The target, Replication factor A protein 3 from Ogataea: MESIRVDASIISQFTKKTVRVIGKLIDKSTGAGTAIVQCNGSIQLKFQNQQALLESLTLNNWYECIGIVDTDNSVKVIQIIDFGDQISEPAVTKLVEMSHKVPELFYTSLS

The starting binder, a nanobody (VHH): DVQLQASGGGSVQAGGSLRLSCVASQNISSFDFLGWYRQVPGSQRERVALIRGDQPQYAGSVEGRFTISRDNAKNSIYLQMNNLKPEDSAVYYCRAHDSNTYWGQGTQVTVSS

This is the structural model for those sequences.
């Protein structure tokens, strides 16, 4: 599944769409079922019936999250992958920018 | 550098109320989110309440009993705690986050049965 890459600066444009976010985990709450990732601003992640997944996340690690943007600009998590602690925040910001400027390099079919 | 000063803790009997205050050294409207967290010895600090813009959220164990609020004019964040239970006993910390995170020094809340 090819998902549009977003960060906090543009997420409001993608309400109800499936998006891909790369961000650093800066907060999590098992009791609230939510987490917050830093990604050129911050985005709240919602974990519905995914308590074990949320508990497995490590603060300050980077994650790639695929999910659906809710009306409050949070992301309802479908998938999340651990990218470790060696990610450059400026590089992620540039990756998002380039994926919108040169979509043919990031997606298989956009015609 | 941002300084956060928490206050308002104390001892109270179960069913009682306390109001925690946190005063920031700069304008709190610029932070991405503000929150209250608590910690008991031997455990990790846990989120109790968080506010992003005008939207509060709470841990399930305190929902309906605690209210987070802020007063931008006073650079202050509050936690109103009602119907307190012994399991609410902890050190409470305020937090402010923009691109960095800042913590208050903590204020002790003790709830006796």
């Amino acid at each position: 599944m090819e998902s549009i890459r977003v960060d906090a600066s543009i997420i409001s444009q993608f309400t109800k769409k499936t998006v891909r976010v790369i961000g650093k985990l800066i907060d999590k709450s098992t009791g609230a079922g939510t987490a917050i990732v830093q990604c050129n601003g911050s985005i709240q992640l919602k974990f519905q019936n995914q308590q074990a997944l949320l508990e497995s996340l490590t603060l300050n690690n980077w994650y790639e999250c695929i999910g659906i943007v809710d009306t409050d600009n949070s992301v309802k998590v479908i998938q999340i992958i651990d990218f470790g602690d060696q990610i450059s925040e400026p590089a992620v910001t540039k990756l998002v920018e380039m994926s919108h400027k040169v979509p043919e390099l990031f997606y298989t079919s956009l015609s | 550098d941002v300084q956060l000063q928490a206050s308002g803790g104390g001892s109270v009997q179960a069913g009682g109320s306390l109001r925690l205050s946190c005063v920031a050294s700069q304008n709190i409207s610029s932070f991405d989110f503000l929150g209250w967290y608590r910690q008991v010895p031997g455990s990790q600090r846990e989120r109790v309440a968080l506010i992003r813009g005008d939207q509060p959220q709470y841990a399930g164990s305190v929902e309906g009993r605690f209210t987070i609020s802020r007063d931008n004019a006073k650079n202050s964040i509050y936690l109103q705690m009602n119907n307190l239970k012994p399991e609410d006993s902890a050190v409470y910390y305020c937090r402010a986050h923009d691109s960095n995170t800042y913590w208050g020094q903590g204020t002790q809340v003790t709830v006796s049965s």

The site lay mostly on the target's strands, where the hydrophobic I26 and I36 sat among the acidic D27 and the polar S29, T34, Q38, S42 and Q44. Loop residues G31, A32, N40, G41 and D72 and the helix residue E89 completed it. Residues are numbered sequentially along each chain, not by an antibody scheme. Every structure and binding effect described here was computed, not measured.

In the starting complex, the binder's CDR1 placed F33 against the target's I26 and I36, and D32 hydrogen-bonded to S42. From CDR2, L50 lay against I36, R52 bonded to S42, and Q57 bonded to T34 and Q44. From CDR3, H97 touched I26 and bonded to Q38, while R95 bonded to the backbone of I26 and formed a salt bridge with D27. The framework also addressed the target's D27, through a hydrogen bond from Y37 and a salt bridge from R47, which reached S29 and T34 as well.

The variant Q55->N/Q57->T ranked about level with the starting design and was not kept. Both mutations shortened polar side chains in CDR2. Position 55 had no lasting contact with the target in either form, while T57 gave up the hydrogen bonds that glutamine had made to the target's T34 and Q44. Their loss at no apparent cost suggests that they contributed little here, as is common for exposed polar groups that can bond to water instead.

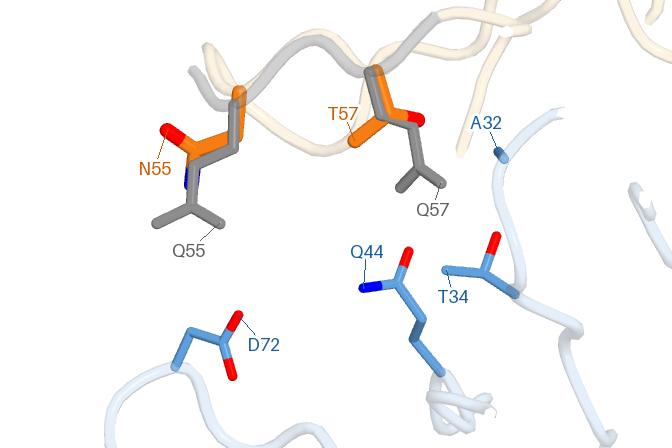
Q55->N/Q57->T near the target's A32, T34, Q44 and D72, with old side chains in gray, new ones in orange and target residues in blue. In every panel, a dashed line is a polar contact in that particular model; the description keeps to bonds found in a majority of the models.

P56->L, also in CDR2, left predicted binding essentially unchanged. Neither proline nor leucine held a contact with the target. Replacing a proline can loosen a loop, but any such effect did not show in the ranking, and the starting design remained the best so far.

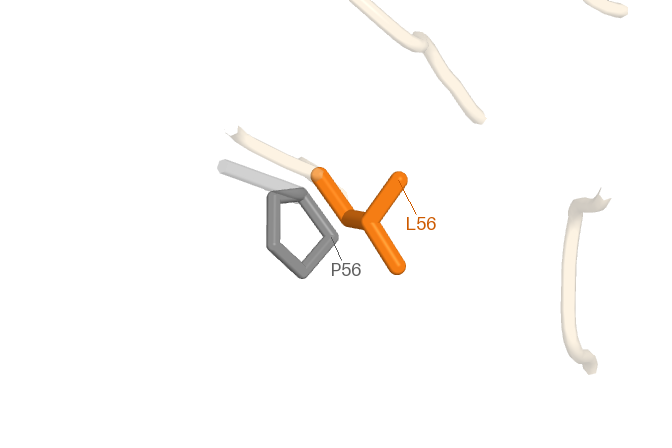
P56->L, with no target residue close enough to be drawn.

F33->W/R52->M was predicted to boost binding. In CDR1, tryptophan kept phenylalanine's contacts with the target's I26 and I36, extended to D27, and hydrogen-bonded to S42. In CDR2, methionine gave up arginine's bonds to the side chain and backbone of S42 and settled against I36. The pair plausibly covered the hydrophobic patch more fully while the indole NH supplied a new partner for S42, though the gain could not be assigned to either mutation alone. This variant became the best design so far.

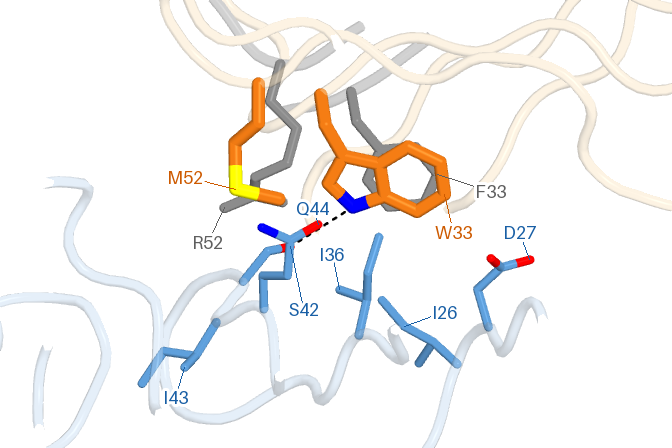
F33->W/R52->M beside the target's I26, D27, I36, S42, I43 and Q44.

With D32->Y/H97->Y, the ranking hardly moved. In CDR1, Y32 left the target's S42 and lay against Q38 and G41. In CDR3, Y97 still touched I26 but leaned on Q38 without histidine's hydrogen bond. Elsewhere, the binder's S99 picked up a bond to Q38, M52 met S42, and Q57 traded its bonds to T34 and Q44 for simple contact with Q44. New packing may have offset lost hydrogen bonds, and the pair was not carried forward.

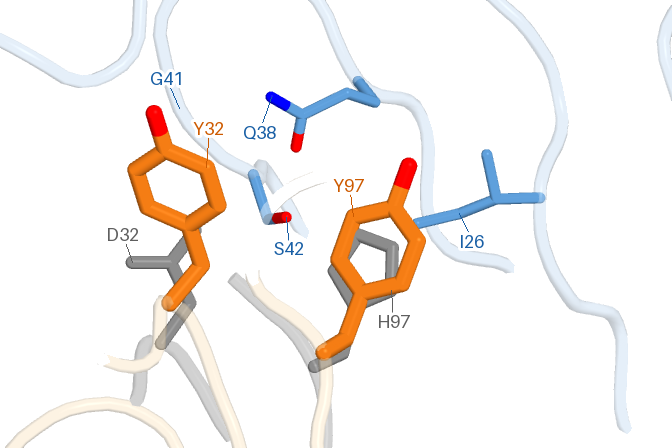
D32->Y/H97->Y with the target's I26, Q38, G41 and S42.

W33->Y underperformed the best design so far in silico. Tyrosine still covered the target's I26 and I36 and touched S42, but it lost the contact with D27 and the hydrogen bond to S42. As this was a single mutation, it showed that tryptophan itself mattered. The likely reason was that its larger ring system offered both more surface and a better-placed donor, so W33 stayed.

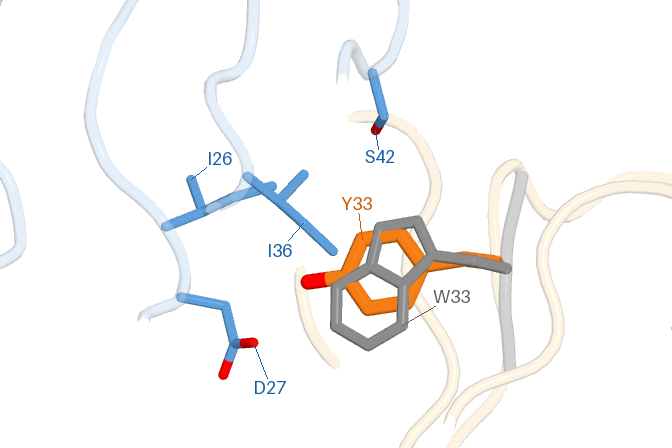
W33->Y against the target's I26, D27, I36 and S42.

The CDR3 variant H97->Y/S99->R was predicted to stabilize the complex. Y97 did what histidine had done, resting on the target's I26 and hydrogen-bonding to Q38. S99 had only grazed Q38, whereas R99 lay along it and formed a salt bridge with E89 on the helix. Arginine's long, positively charged side chain suited an acidic partner beyond serine's reach. That bridge was an attractive explanation, but neither mutation was tested alone. Both were carried forward in the new best design so far.

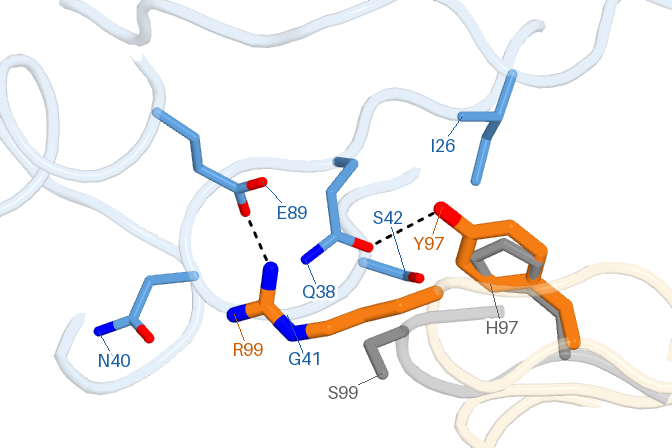
H97->Y/S99->R near the target's I26, Q38, N40, S42 and E89.

M52->K ranked far worse. Methionine had rested on the target's I36, but lysine left it and only brushed S42. The binder's D32 also lost its packing against S42, and new contacts from R99 to the target's N40 did not compensate. Although the two side chains are similar in length, lysine ends in a charge that is costly to bury beside an isoleucine. The earlier arginine had at least bonded to S42, whereas lysine supplied neither those bonds nor hydrophobic cover. M52 was retained.

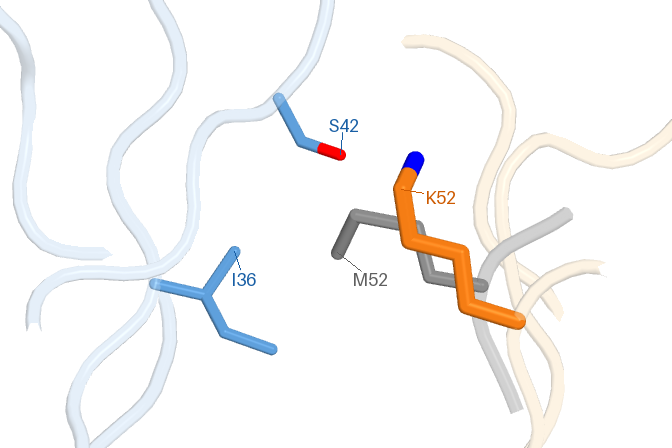
M52->K next to the target's I36 and S42.

Q57->T/R95->Y was predicted to diminish binding sharply. The variant could not be placed on the target with confidence, so its contacts were unknown. Beforehand, Q57 had bonded to the target's T34 and Q44, and R95 in CDR3 had held both the backbone of I26 and the carboxylate of D27. Tyrosine cannot form a salt bridge, and Q57->T had been tolerated in an earlier pair, so suspicion fell on position 95. The variant was set aside.

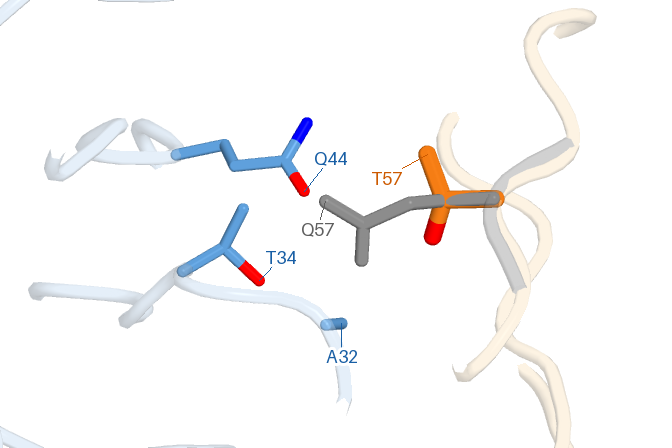
Q57->T near the target's A32, T34 and Q44, with the variant laid onto the earlier design's pose.

W33->F/R99->S, which restored two starting residues, ranked worse than the best design so far. F33 kept the target's I26 and I36 but lost D27 and the bond to S42. S99 hydrogen-bonded to Q38 but had no link to E89. The binder's Y97 lost its own bond to Q38 and Q57 stopped packing against T34, while M52 gained contact with the target's I43. Either reversion could have caused the decline, and neither was adopted.

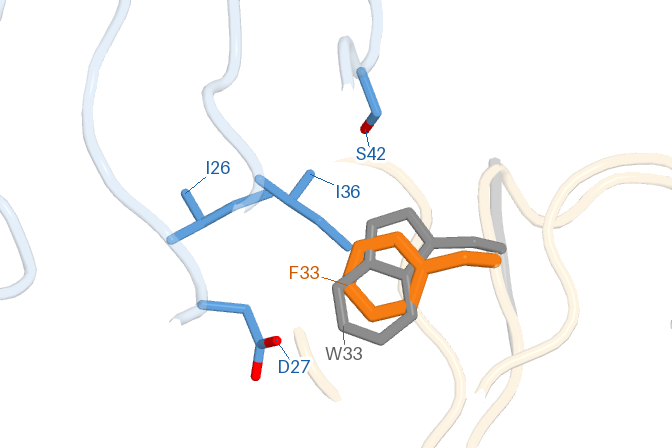
W33->F with the target's I26, D27, I36 and S42.

Q55->T/Y97->F was predicted to destabilize the complex. Position 55 by now lay against the target's D72, and threonine preserved that contact. F97 still touched I26 and Q38, but without a hydroxyl it could not hydrogen-bond to Q38, and the binder's R99 no longer lay along that residue. The missing hydroxyl seemed the likelier cause, although a cost from T55 could not be excluded. The best design so far was unchanged.

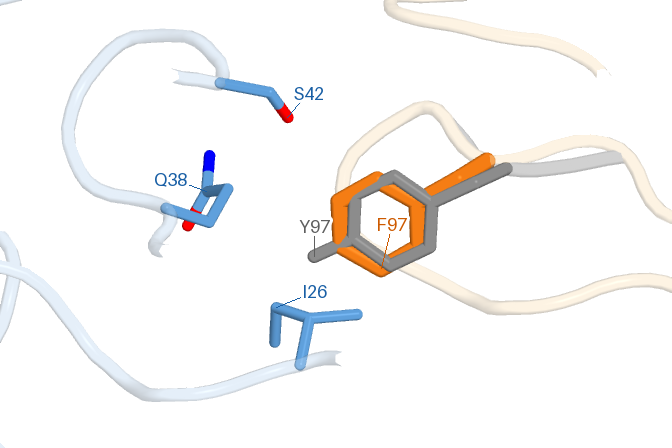
Y97->F beside the target's I26, Q38 and S42.

Y97->V, made alone, underperformed in silico. Valine made only glancing contact with the target's I26, Q38 and S42. The binder's L50 and M52 both came away from I36 and R99 lost its packing on Q38, while the backbone of D98 gained a bond to Q38. A small, branched side chain apparently could not fill the ring's place, and the effect spread to CDR2. Y97 was kept.

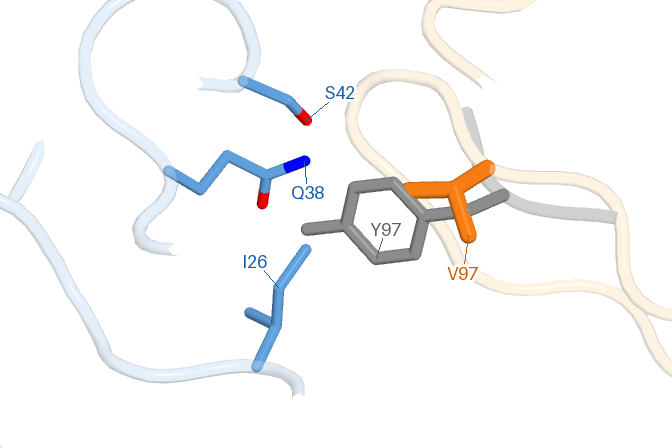
Y97->V near the target's I26, Q38 and S42.

For W33->F/R99->T, the prediction was diminished binding. Phenylalanine again covered the target's I26 and I36 without reaching D27 or bonding to S42. T99 scarcely met Q38, and the salt bridge to E89 was gone. The binder's Y97 lost its bond to Q38, though D32 gained one to the backbone of S42. Threonine thus did not rescue the F33 combination any more than serine had, but the two positions remained confounded. The variant was dropped.

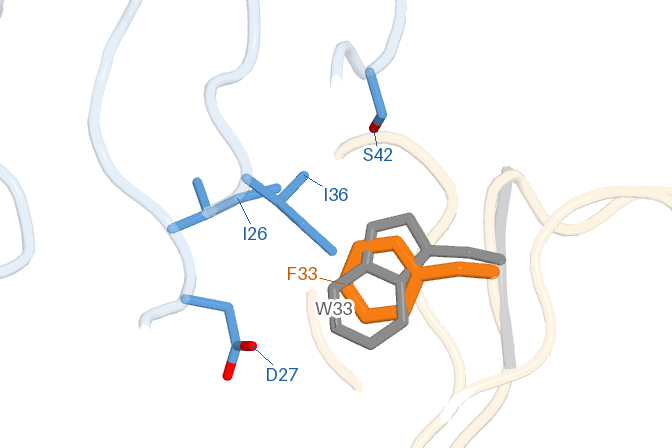
W33->F alongside the target's I26, D27, I36 and S42.

W33->T was predicted to destabilize the complex severely. No reliable binding arrangement emerged, so there were no new contacts to inspect. Tryptophan had spanned the target's I26, D27, I36 and S42, a stretch much too wide for threonine. Phenylalanine and tyrosine had both preserved a defined complex, which suggested that an aromatic ring here supported the whole interface. W33 stayed in place.

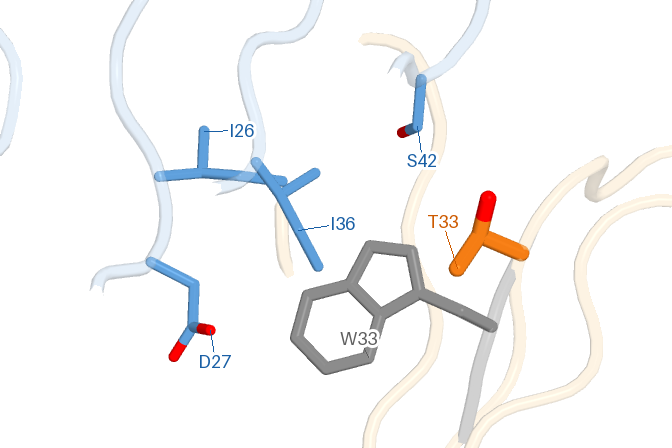
W33->T with the target's I26, D27, I36 and S42.

L50->F/R95->I ranked far below the best design so far. Its position on the target was also too uncertain to read. Phenylalanine may have crowded the space where L50 met the target's I36, and isoleucine could replace neither arginine's salt bridge to D27 nor its side-chain hydrogen bonding. Both variants lacking R95 had now lost a dependable fit, although each carried a second mutation. L50 and R95 were retained.

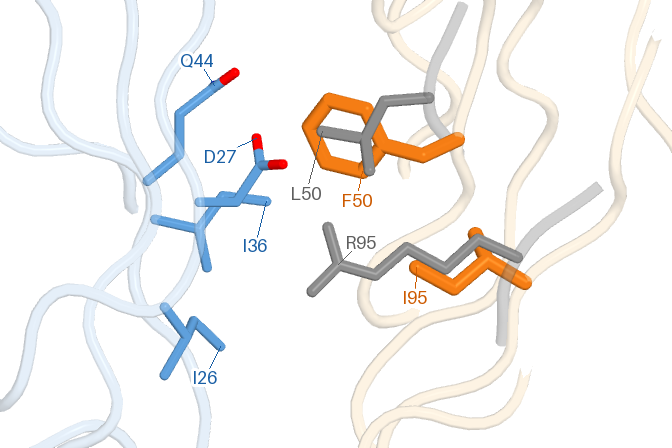
L50->F/R95->I near the target's I26, D27, I36 and Q44.

D32->S/Y97->F underperformed by a wide margin in silico. S32 lost aspartate's hydrogen bond to the target's S42 and was left barely within reach of it. F97 abandoned Q38 and lay against I26, D27 and I36, while the binder's W33 lost D27 and both L50 and M52 lost I36. With the polar links to S42 and Q38 removed together, the ring may have been free to slide and disturb its neighbors. The drop exceeded that of the earlier F97 variant, hinting at a role for D32, and neither mutation was kept.

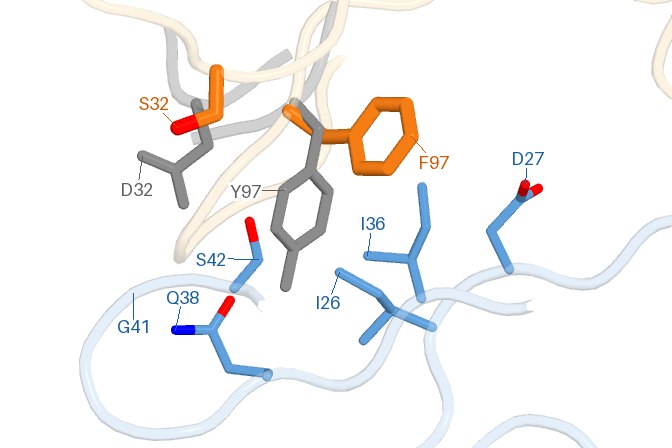
D32->S/Y97->F among the target's I26, D27, I36, Q38, G41 and S42.

Q57->T, on its own, outperformed the best design so far in silico and replaced it. Glutamine had bonded to the target's T34 and Q44 and packed against T34, whereas threonine both bonded to and packed against Q44. A shorter side chain has less freedom to lose on binding, which may have helped, but the contacts alone did not explain the gain. In the starting background, paired with N55, T57 had made no lasting contact and brought no benefit, so its value appeared to depend on its surroundings. The result also implicated R95->Y in the steep decline of Q57->T/R95->Y.

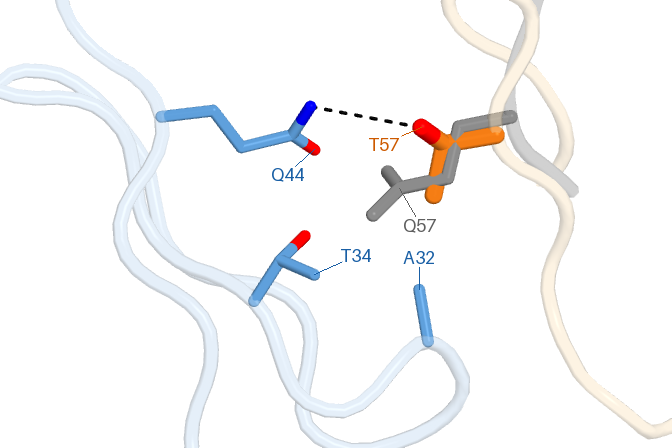
Q57->T beside the target's A32, T34 and Q44.

Q55->N made no appreciable difference to predicted binding. Asparagine lay against the target's D72 just as glutamine had, suggesting that this contact tolerated a shorter amide. Q55 was retained.

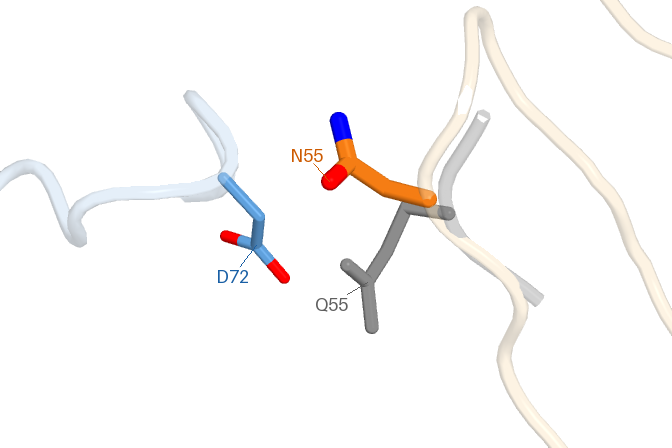
Q55->N next to the target's D72.

The best design overall carried F33->W/R52->M/Q57->T/H97->Y/S99->R and ranked far better than the start. Its interface was modelled with confidence and also included the binder's A59 resting on the target's G31, with a backbone-to-backbone hydrogen bond from the binder's G60 to the same residue.

Its sequence: DVQLQASGGGSVQAGGSLRLSCVASQNISSFDWLGWYRQVPGSQRERVALIMGDQPTYAGSVEGRFTISRDNAKNSIYLQMNNLKPEDSAVYYCRAYDRNTYWGQGTQVTVSS

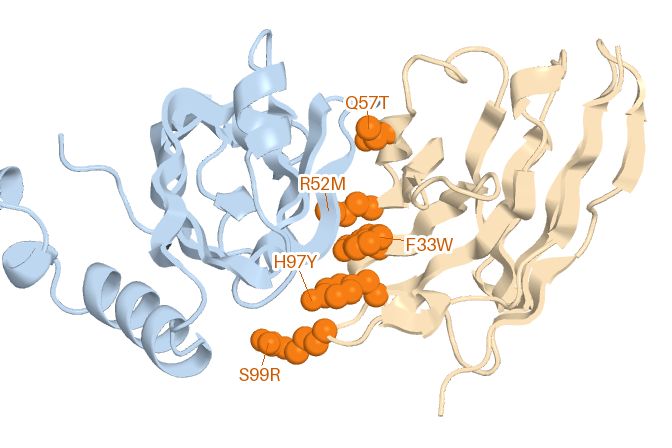
The whole final complex, with the target in pale blue, the binder in pale orange and the side chains that differ from the start as orange spheres.

Taken together, the predictions favored a binder that covered the target's I26 and I36 with large, uncharged side chains and supplied partners for the polar groups around them. Binder position 33 called for tryptophan, which combined broad packing with a bond to the target's S42, supported by L50 and M52 on I36. Position 97 did best with a ring able to hydrogen-bond to the target's Q38, and aspartate at 32 offered a further bond to S42. The target's acidic residues were best met by arginines: R95 at D27, alongside the untested framework pair Y37 and R47, and probably R99 at E89. Threonine at 57 suited the target's Q44 once the other changes were present, while positions 55 and 56 offered no gain with the residues tried.

The predictions argued against a smaller side chain at binder position 33, especially a non-aromatic one, and against lysine at 52 or valine at 97. On the evidence of paired mutations only, they also disfavored replacing R95 or R99, enlarging L50, and removing the hydroxyl of Y97, particularly together with the carboxylate of D32.